# Fitting a nanobody to ferredoxin CarAc

How do you grip a surface where greasy side chains, opposite charges and exposed backbone all lie close together? That is the problem posed by this site on ferredoxin CarAc, from the Bacteroidota/Chlorobiota group. Covering its loops and strands means displacing water, and polar groups that lose water generally need new partners.

The target sequence: MQNEYVKICKMEDIKEGIGQRFDIDDENEAAVFKIGDEYYAVDNVCPHNHNAKIYKGDLQDKHVTCPVHGYRFSLLTGEQPDKPGCRLRIFEIKIDGGFLYIKKPGRKIFDFHF

The starting nanobody: EVQVVESGGGLVQPGGSLRLSCAASGFKNGFSPYQIGWYRQAPGNQHERVAIINMNGLTEYPDSVKGRFTISRDNAKNTGYLQMNSLKSEDTAVYYCAAWDDTYPDLPYWGQGTQVTVSS

Backbone model:
């Protein structure tokens, strides 16, 4: 089942190097970053601490540092560099007509069986 | 069954080019939600990642290949590519494709590899 894209903001409203928070739906929020000509949309909720908000995190070398416990995540892959651990969720985006859209993540609990 | 299969390896002279393909099959929701990585392993060495492309088309390369290698994807064909230019003898290795999504980040799908040999 394809999930719908949600219109987030005008591209011109996304500021270089500053995290911005947007709601995707009632259960999901995104942190959006612009670095050069590239745009990143990641889960705004830190996987280690539900109250920690990623958009407030410091940016360095295309990584964001969670403001509460200092965990670093790649904005590209969601990986923590140099150690195992939770990944930061990366959202699918598209740019159309001068607007940024984010694809709603899956809506249901489902089990994967192999 | 979910699988990825590499192709396009071969013997090439230094300074030459090759294009590797990573063909995916069996993905229930298509290939688009997956990140794709290319890795290589020379005999006696550990794997190193030489390119990654996320689901939004953003890429990252180590300094050893930056400017020479280009990763790309064609989601309609469920295929990833690695364009390798200005090849050096140091690039000789078995090249592997891996794919994973954010739902199962610990369960990448690996191919069996394709040999690239750069030799005079």
């Amino acid at each position: 089942m394809q999930n719908e894209y949600v219109k987030i903001c005008k591209m011109e409203d996304i500021k270089e190097g500053i995290g911005q928070r947007f709601d995707i739906d009632d259960e999901n929020e995104a942190a959006v970053f612009k670095i050069g000509d590239e745009y990143y949309a990641v889960d705004n909720v830190c996987p280690h601490n539900h109250n920690a908000k990623i958009y407030k995190g410091d940016l360095q070398d295309k990584h964001v540092t969670c403001p509460v416990h200092g965990y670093r995540f790649s904005l590209l892959t969601g990986e923590q560099p140099d150690k195992p651990g939770c990944r930061l969720r990366i959202f699918e985006i598209k740019i159309d007509g001068g607007f940024l859209y984010i694809k709603k993540p899956g809506r249901k609990i489902f089990d994967f069986h192999f | 069954e979910v699988q990825v299969v590499e192709s396009g390896g071969g013997l090439v002279q230094p300074g030459g080019s090759l294009r590797l393909s990573c063909a995916a099959s069996g993905f229930k929701n298509g290939f688009s939600p997956y990140q794709i990585g290319w890795y290589r392993q020379a005999p006696g060495n550990q794997h190193e990642r030489v390119a990654i492309i996320n689901m939004n088309g953003l890429t990252e390369y180590p300094d050893s290949v930056k400017g020479r290698f280009t990763i790309s994807r064609d989601n309609a064909k469920n295929t990833g590519y690695l364009q390798m230019n200005s090849l050096k003898s140091e690039d000789t290795a078995v090249y592997y494709c891996a794919a994973w999504d954010d739902t199962y980040p610990d369960l990448p799908y690996w191919g069996q590899g394709t040999q690239v040999t750069v030799s005079s």

Every structure and outcome here comes from prediction, and none has been measured. Each candidate makes one substitution in the current lead and is compared with it. Numbering is sequential along each chain, not by an antibody scheme, and residues belong to the nanobody unless marked as the target's.

## P108V

P108, in CDR3, has no lasting contact with the target. Valine is predicted to be harmless, and the lead stays unchanged. It finds no steady partner either, though the pose shifts, letting D102 hydrogen-bond to the backbone of target I90 and Y104 meet target I109. Extra contacts need not bring an advantage.

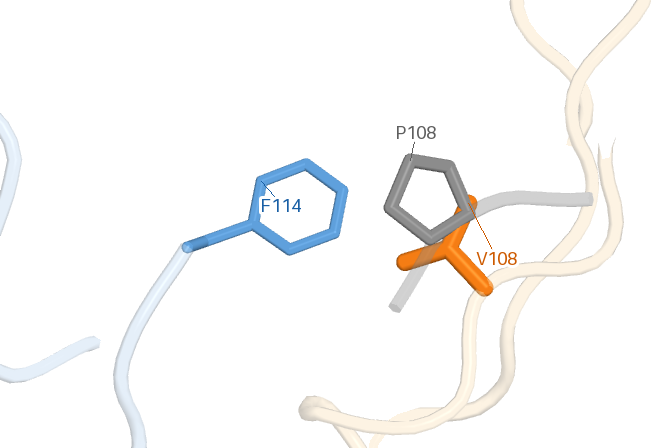
P108V with target F114, showing the old side chain in gray, the new one in orange and the target in blue. Each close-up shows one of several predicted models, with close polar atoms joined by dashes; only those that persist from model to model count as bonds in the text.

## N56Y

N56, in CDR2, hydrogen-bonds to the backbone of target F91 and I93 and rests against target E92 and I93. Tyrosine ranks far worse and is dropped. No reliable pose emerges, but a bulky ring probably cannot fit where the small amide reaches the backbone.

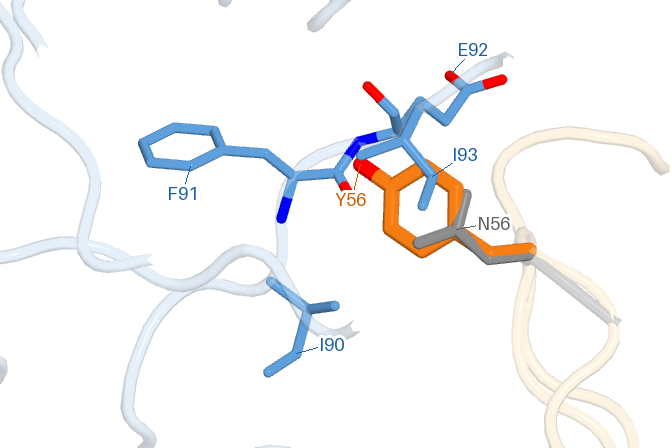
N56Y laid onto the earlier pose, beside target I90, F91, E92 and I93.

## I52V

I52, also in CDR2, leans on target T77. Valine scores level with the lead, so isoleucine stays. The smaller residue touches target L76 and T77, while D102 and Y104 pick up target R89 and I109, respectively. Either branched hydrophobic side chain seems adequate.

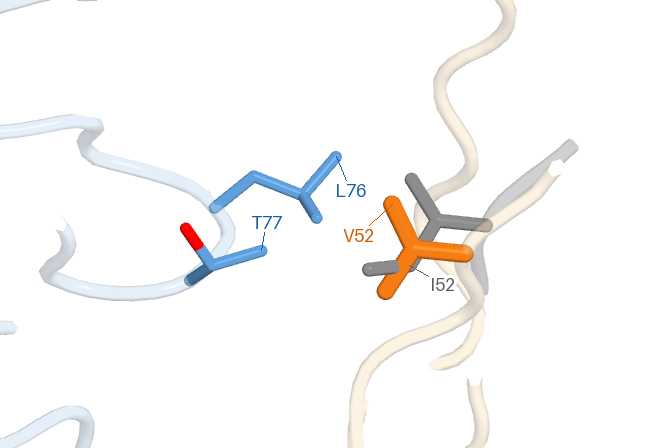
I52V beside target L76 and T77.

## Q35E

In CDR1, Q35 lies against target T77 and hydrogen-bonds to its backbone. Glutamate is disfavored by the calculation and set aside. In a shifted pose, it still touches that threonine and forms a salt bridge with target R87, but loses the hydrogen bond and sits near target E79. Repulsion between the acids may outweigh the bridge.

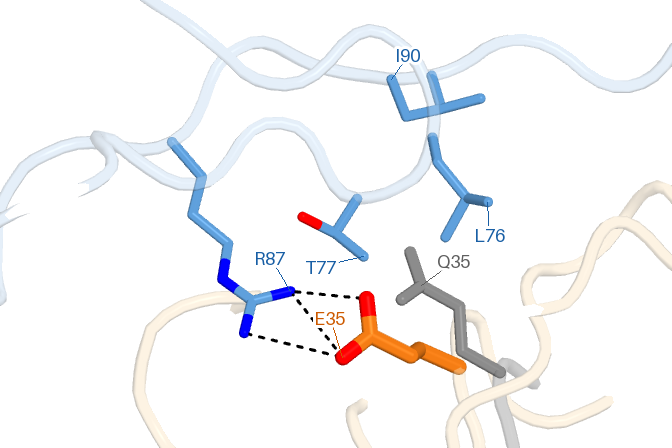
Q35E with target L76, T77, R87 and I90.

## Q35L

The same glutamine, with its hydrogen bond to target T77, now becomes leucine. This candidate ranks better and becomes the current lead. Leucine keeps the packing without the bond, the pose shifts, and D102 reaches target R89. A nonpolar side chain may be cheaper to bury here than an amide or acid.

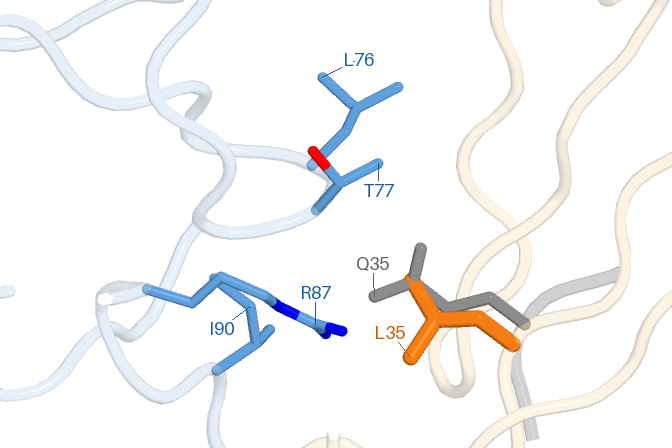
Q35L with target L76, T77, R87 and I90.

## D102M

D102, in CDR3, rests against target R89. Methionine ranks about the same and is not kept. With the pose shifted, it touches target T77 and I90 and makes a backbone-to-backbone hydrogen bond with the latter. N56 loses its packing against target E92, so gains and losses may cancel.

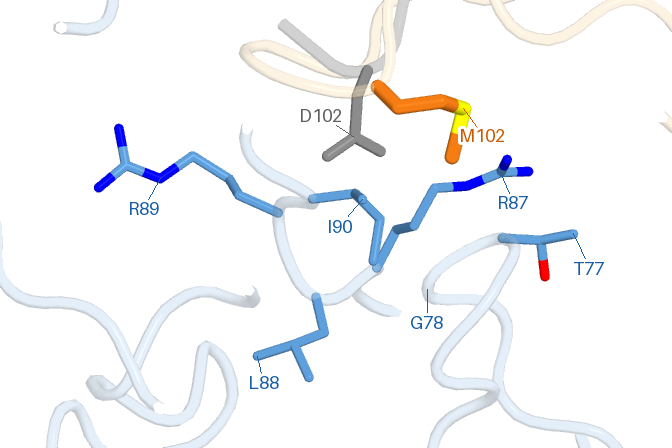
D102M among target T77, G78 and R87 through I90.

## N56S

Serine replaces N56, which bonds to the backbone of both target F91 and I93. The substitution is expected to hurt, and asparagine remains. Only the bond to target I93 survives, suggesting that a short hydroxyl cannot do the work of an amide with separate donor and acceptor atoms.

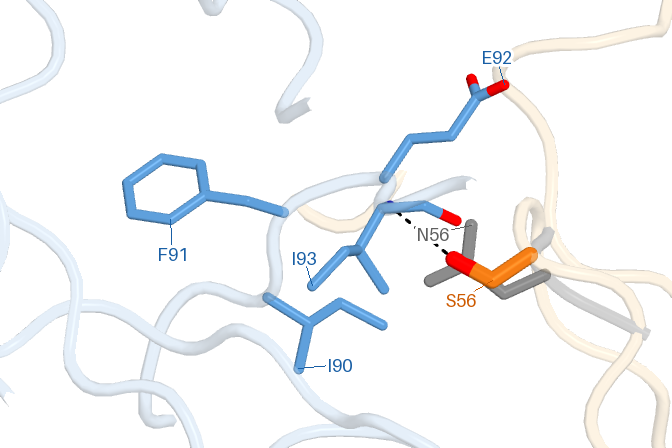
N56S beside target I90, F91, E92 and I93.

## P33N

P33, in CDR1, only grazes target E92. Asparagine scores below the lead and is discarded. It brushes target E92 and K103, contacts too faint to explain the result.

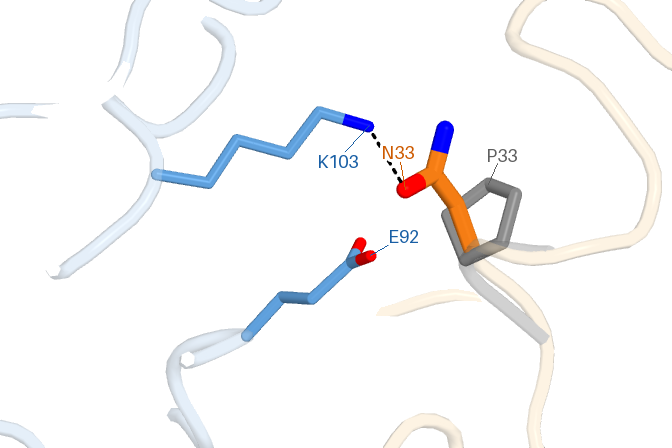
P33N near target E92 and K103.

## D102A

Alanine takes the place of D102, the neighbor of target R89. The calculation favors it, and it joins L35 in the lead. A102 nestles against target I90, pairing backbone to backbone. T103 also bonds to that target backbone, while Y104 bonds to the backbone of target G106 and touches target K108. Methionine made the same backbone pairing without a benefit, so alanine's small size may be what lets the loop settle.

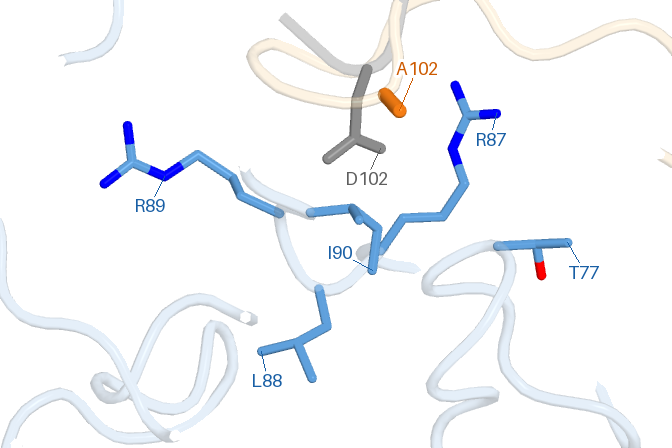
D102A with target T77 and R87 through I90.

## Y104F

Y104, in CDR3, lies along target P105 through K108 and hydrogen-bonds to the backbone of target G106. Removing its hydroxyl is predicted to be harmless, though the lead keeps tyrosine. Phenylalanine retains only target K108, and T103 loses its bond to target I90. Those lost contacts appear dispensable.

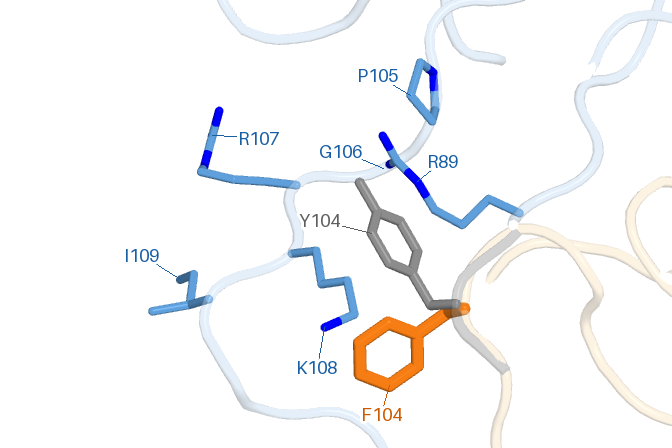
Y104F with target R89 and P105 through I109.

## P33N alongside A102

P33 still only skims target E92 when asparagine is tried in the updated lead. This time the two rank alike, and proline stays. N33 remains peripheral, while W100 gains packing against target R87 and the T103 backbone bonds to target R89. A substitution's effect can apparently depend on the rest of the sequence.

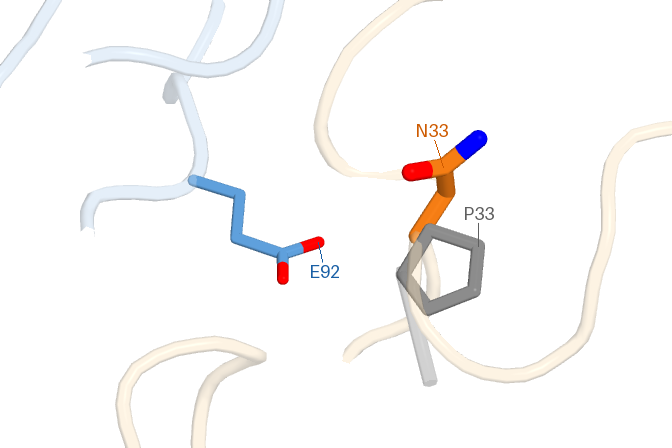
P33N beside target E92.

## E60V

E60, in CDR2, makes only glancing contact with target L76. Valine scores far below the lead and is rejected. Its contact is equally slight, so the interface offers no explanation. The glutamate might instead support the nanobody's own structure.

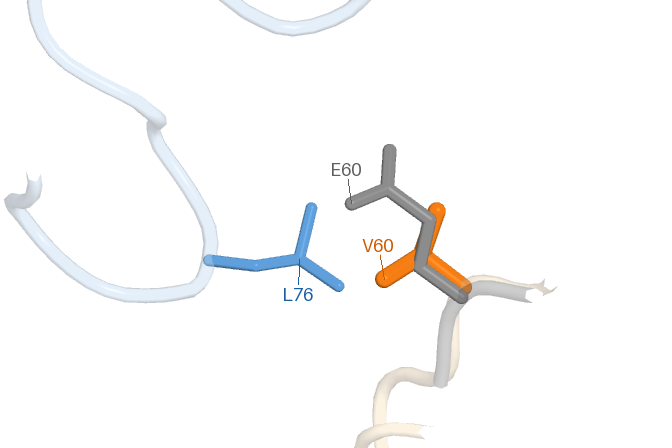
E60V near target L76.

## N54R

N54, in CDR2, hydrogen-bonds to the backbone of target L76. Arginine is strongly disfavored by the calculation and goes no further. The complex cannot be modelled with confidence, and a long, charged side chain is plausibly too much for a spot so close to the target's backbone.

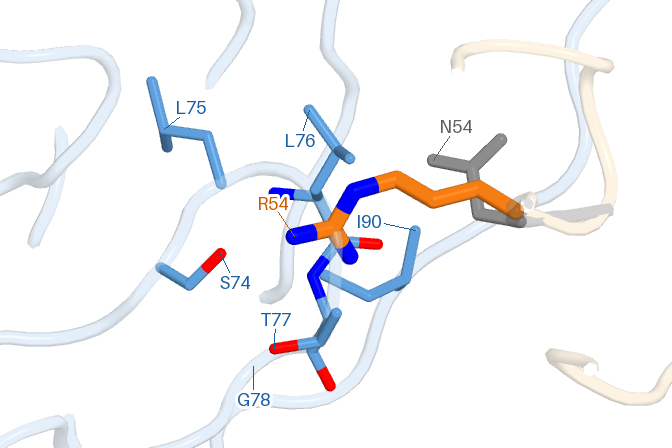
N54R laid onto the earlier pose, with target S74 through G78 and I90.

## W100R

In the current lead, CDR3's W100 lightly brushes target T77, E79 and R87. Arginine is expected neither to help nor to hurt, so tryptophan stays. It bonds to the backbone of target T77 and forms a salt bridge with target E79, but also presses against the positive target R87. Attraction and repulsion may balance.

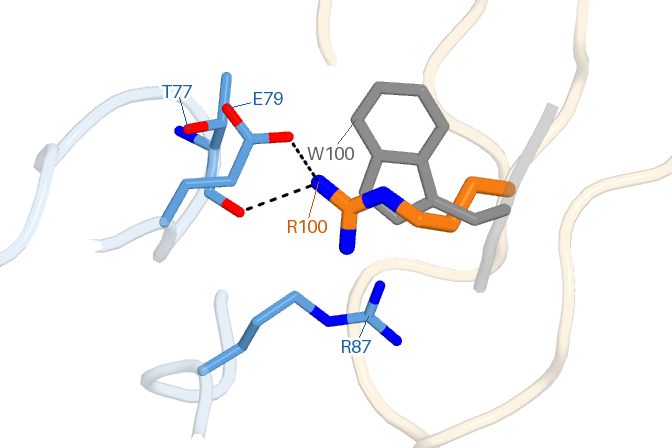
W100R among target T77, E79 and R87.

## S32Y

S32, in CDR1, is just within reach of target E92. Tyrosine ranks worse and is left behind. It hydrogen-bonds to that glutamate, and the pose shifts, bringing Y34 against target I90. Meanwhile, A102's packing and T103's bond to target I90 disappear, as does Y104's bond to target G106. Making room for the ring may unseat CDR3.

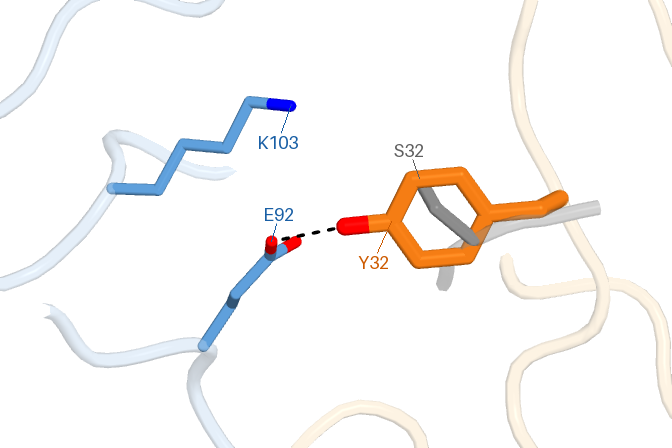
S32Y near target E92 and K103.

## N54I

Isoleucine replaces N54, the hydrogen-bond partner of target L76. It is predicted to be very harmful, and asparagine is retained. There is no trustworthy pose to inspect, but isoleucine's side chain cannot hydrogen-bond. Together with arginine, this suggests that the position needs both compactness and polarity.

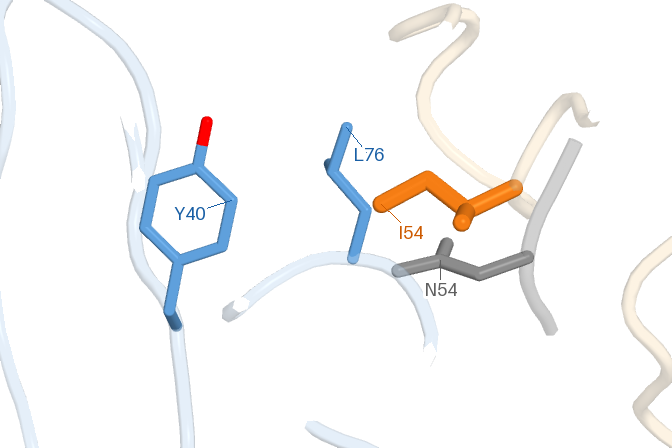
N54I with target Y40 and L76.

## M55P

M55, in CDR2, lies against target I90 and E92. Proline scores above the lead and is carried forward. It scarcely reaches target E92, and A102 loses its packing against target I90, but N54 now nestles against target L76 and the T103 backbone bonds to target R89. Proline restricts backbone motion and may hold the flanking asparagines in a useful shape.

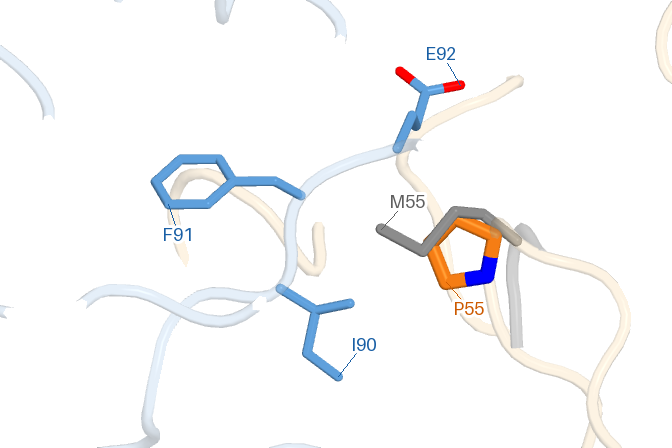
M55P beside target I90, F91 and E92.

## Q35L, M55P and D102A together

The best design overall carries these three substitutions. It ranks far better than the start, and its interface is predicted with confidence.

Its sequence: EVQVVESGGGLVQPGGSLRLSCAASGFKNGFSPYLIGWYRQAPGNQHERVAIINPNGLTEYPDSVKGRFTISRDNAKNTGYLQMNSLKSEDTAVYYCAAWDATYPDLPYWGQGTQVTVSS

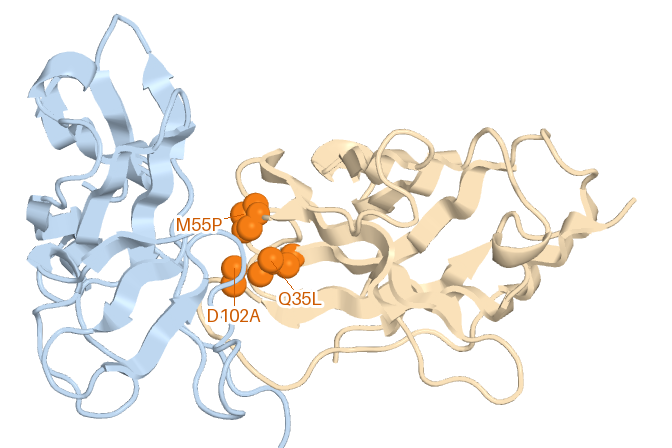
The final complex, with the target in pale blue, the nanobody in pale orange and the side chains changed by Q35L, M55P and D102A as orange spheres.

## What this target wants

The predictions favor a binder that grips the target's exposed backbone. In CDR2, that means compact amides: N54 for target L76, and N56 for target F91 and I93. Every replacement tried at either position ranks worse, while proline is favored between them. In CDR3, a small alanine at 102 is preferred, pairing with the backbone of target I90. Either tyrosine or phenylalanine serves at 104.

Around target L76 and T77, the modelled interface is largely nonpolar, with leucine at 35, isoleucine or valine at 52, and L58 alongside. Framework R49 forms a salt bridge with target E79, although neither it nor L58 is varied here.

The calculations argue against bulky rings at 32 and 56, and against trading E60 for valine despite its minimal contact. They also give no reward for a new charge at 35 or 100, probably because target E79 and R87 lie so close that attracting one means repelling the other.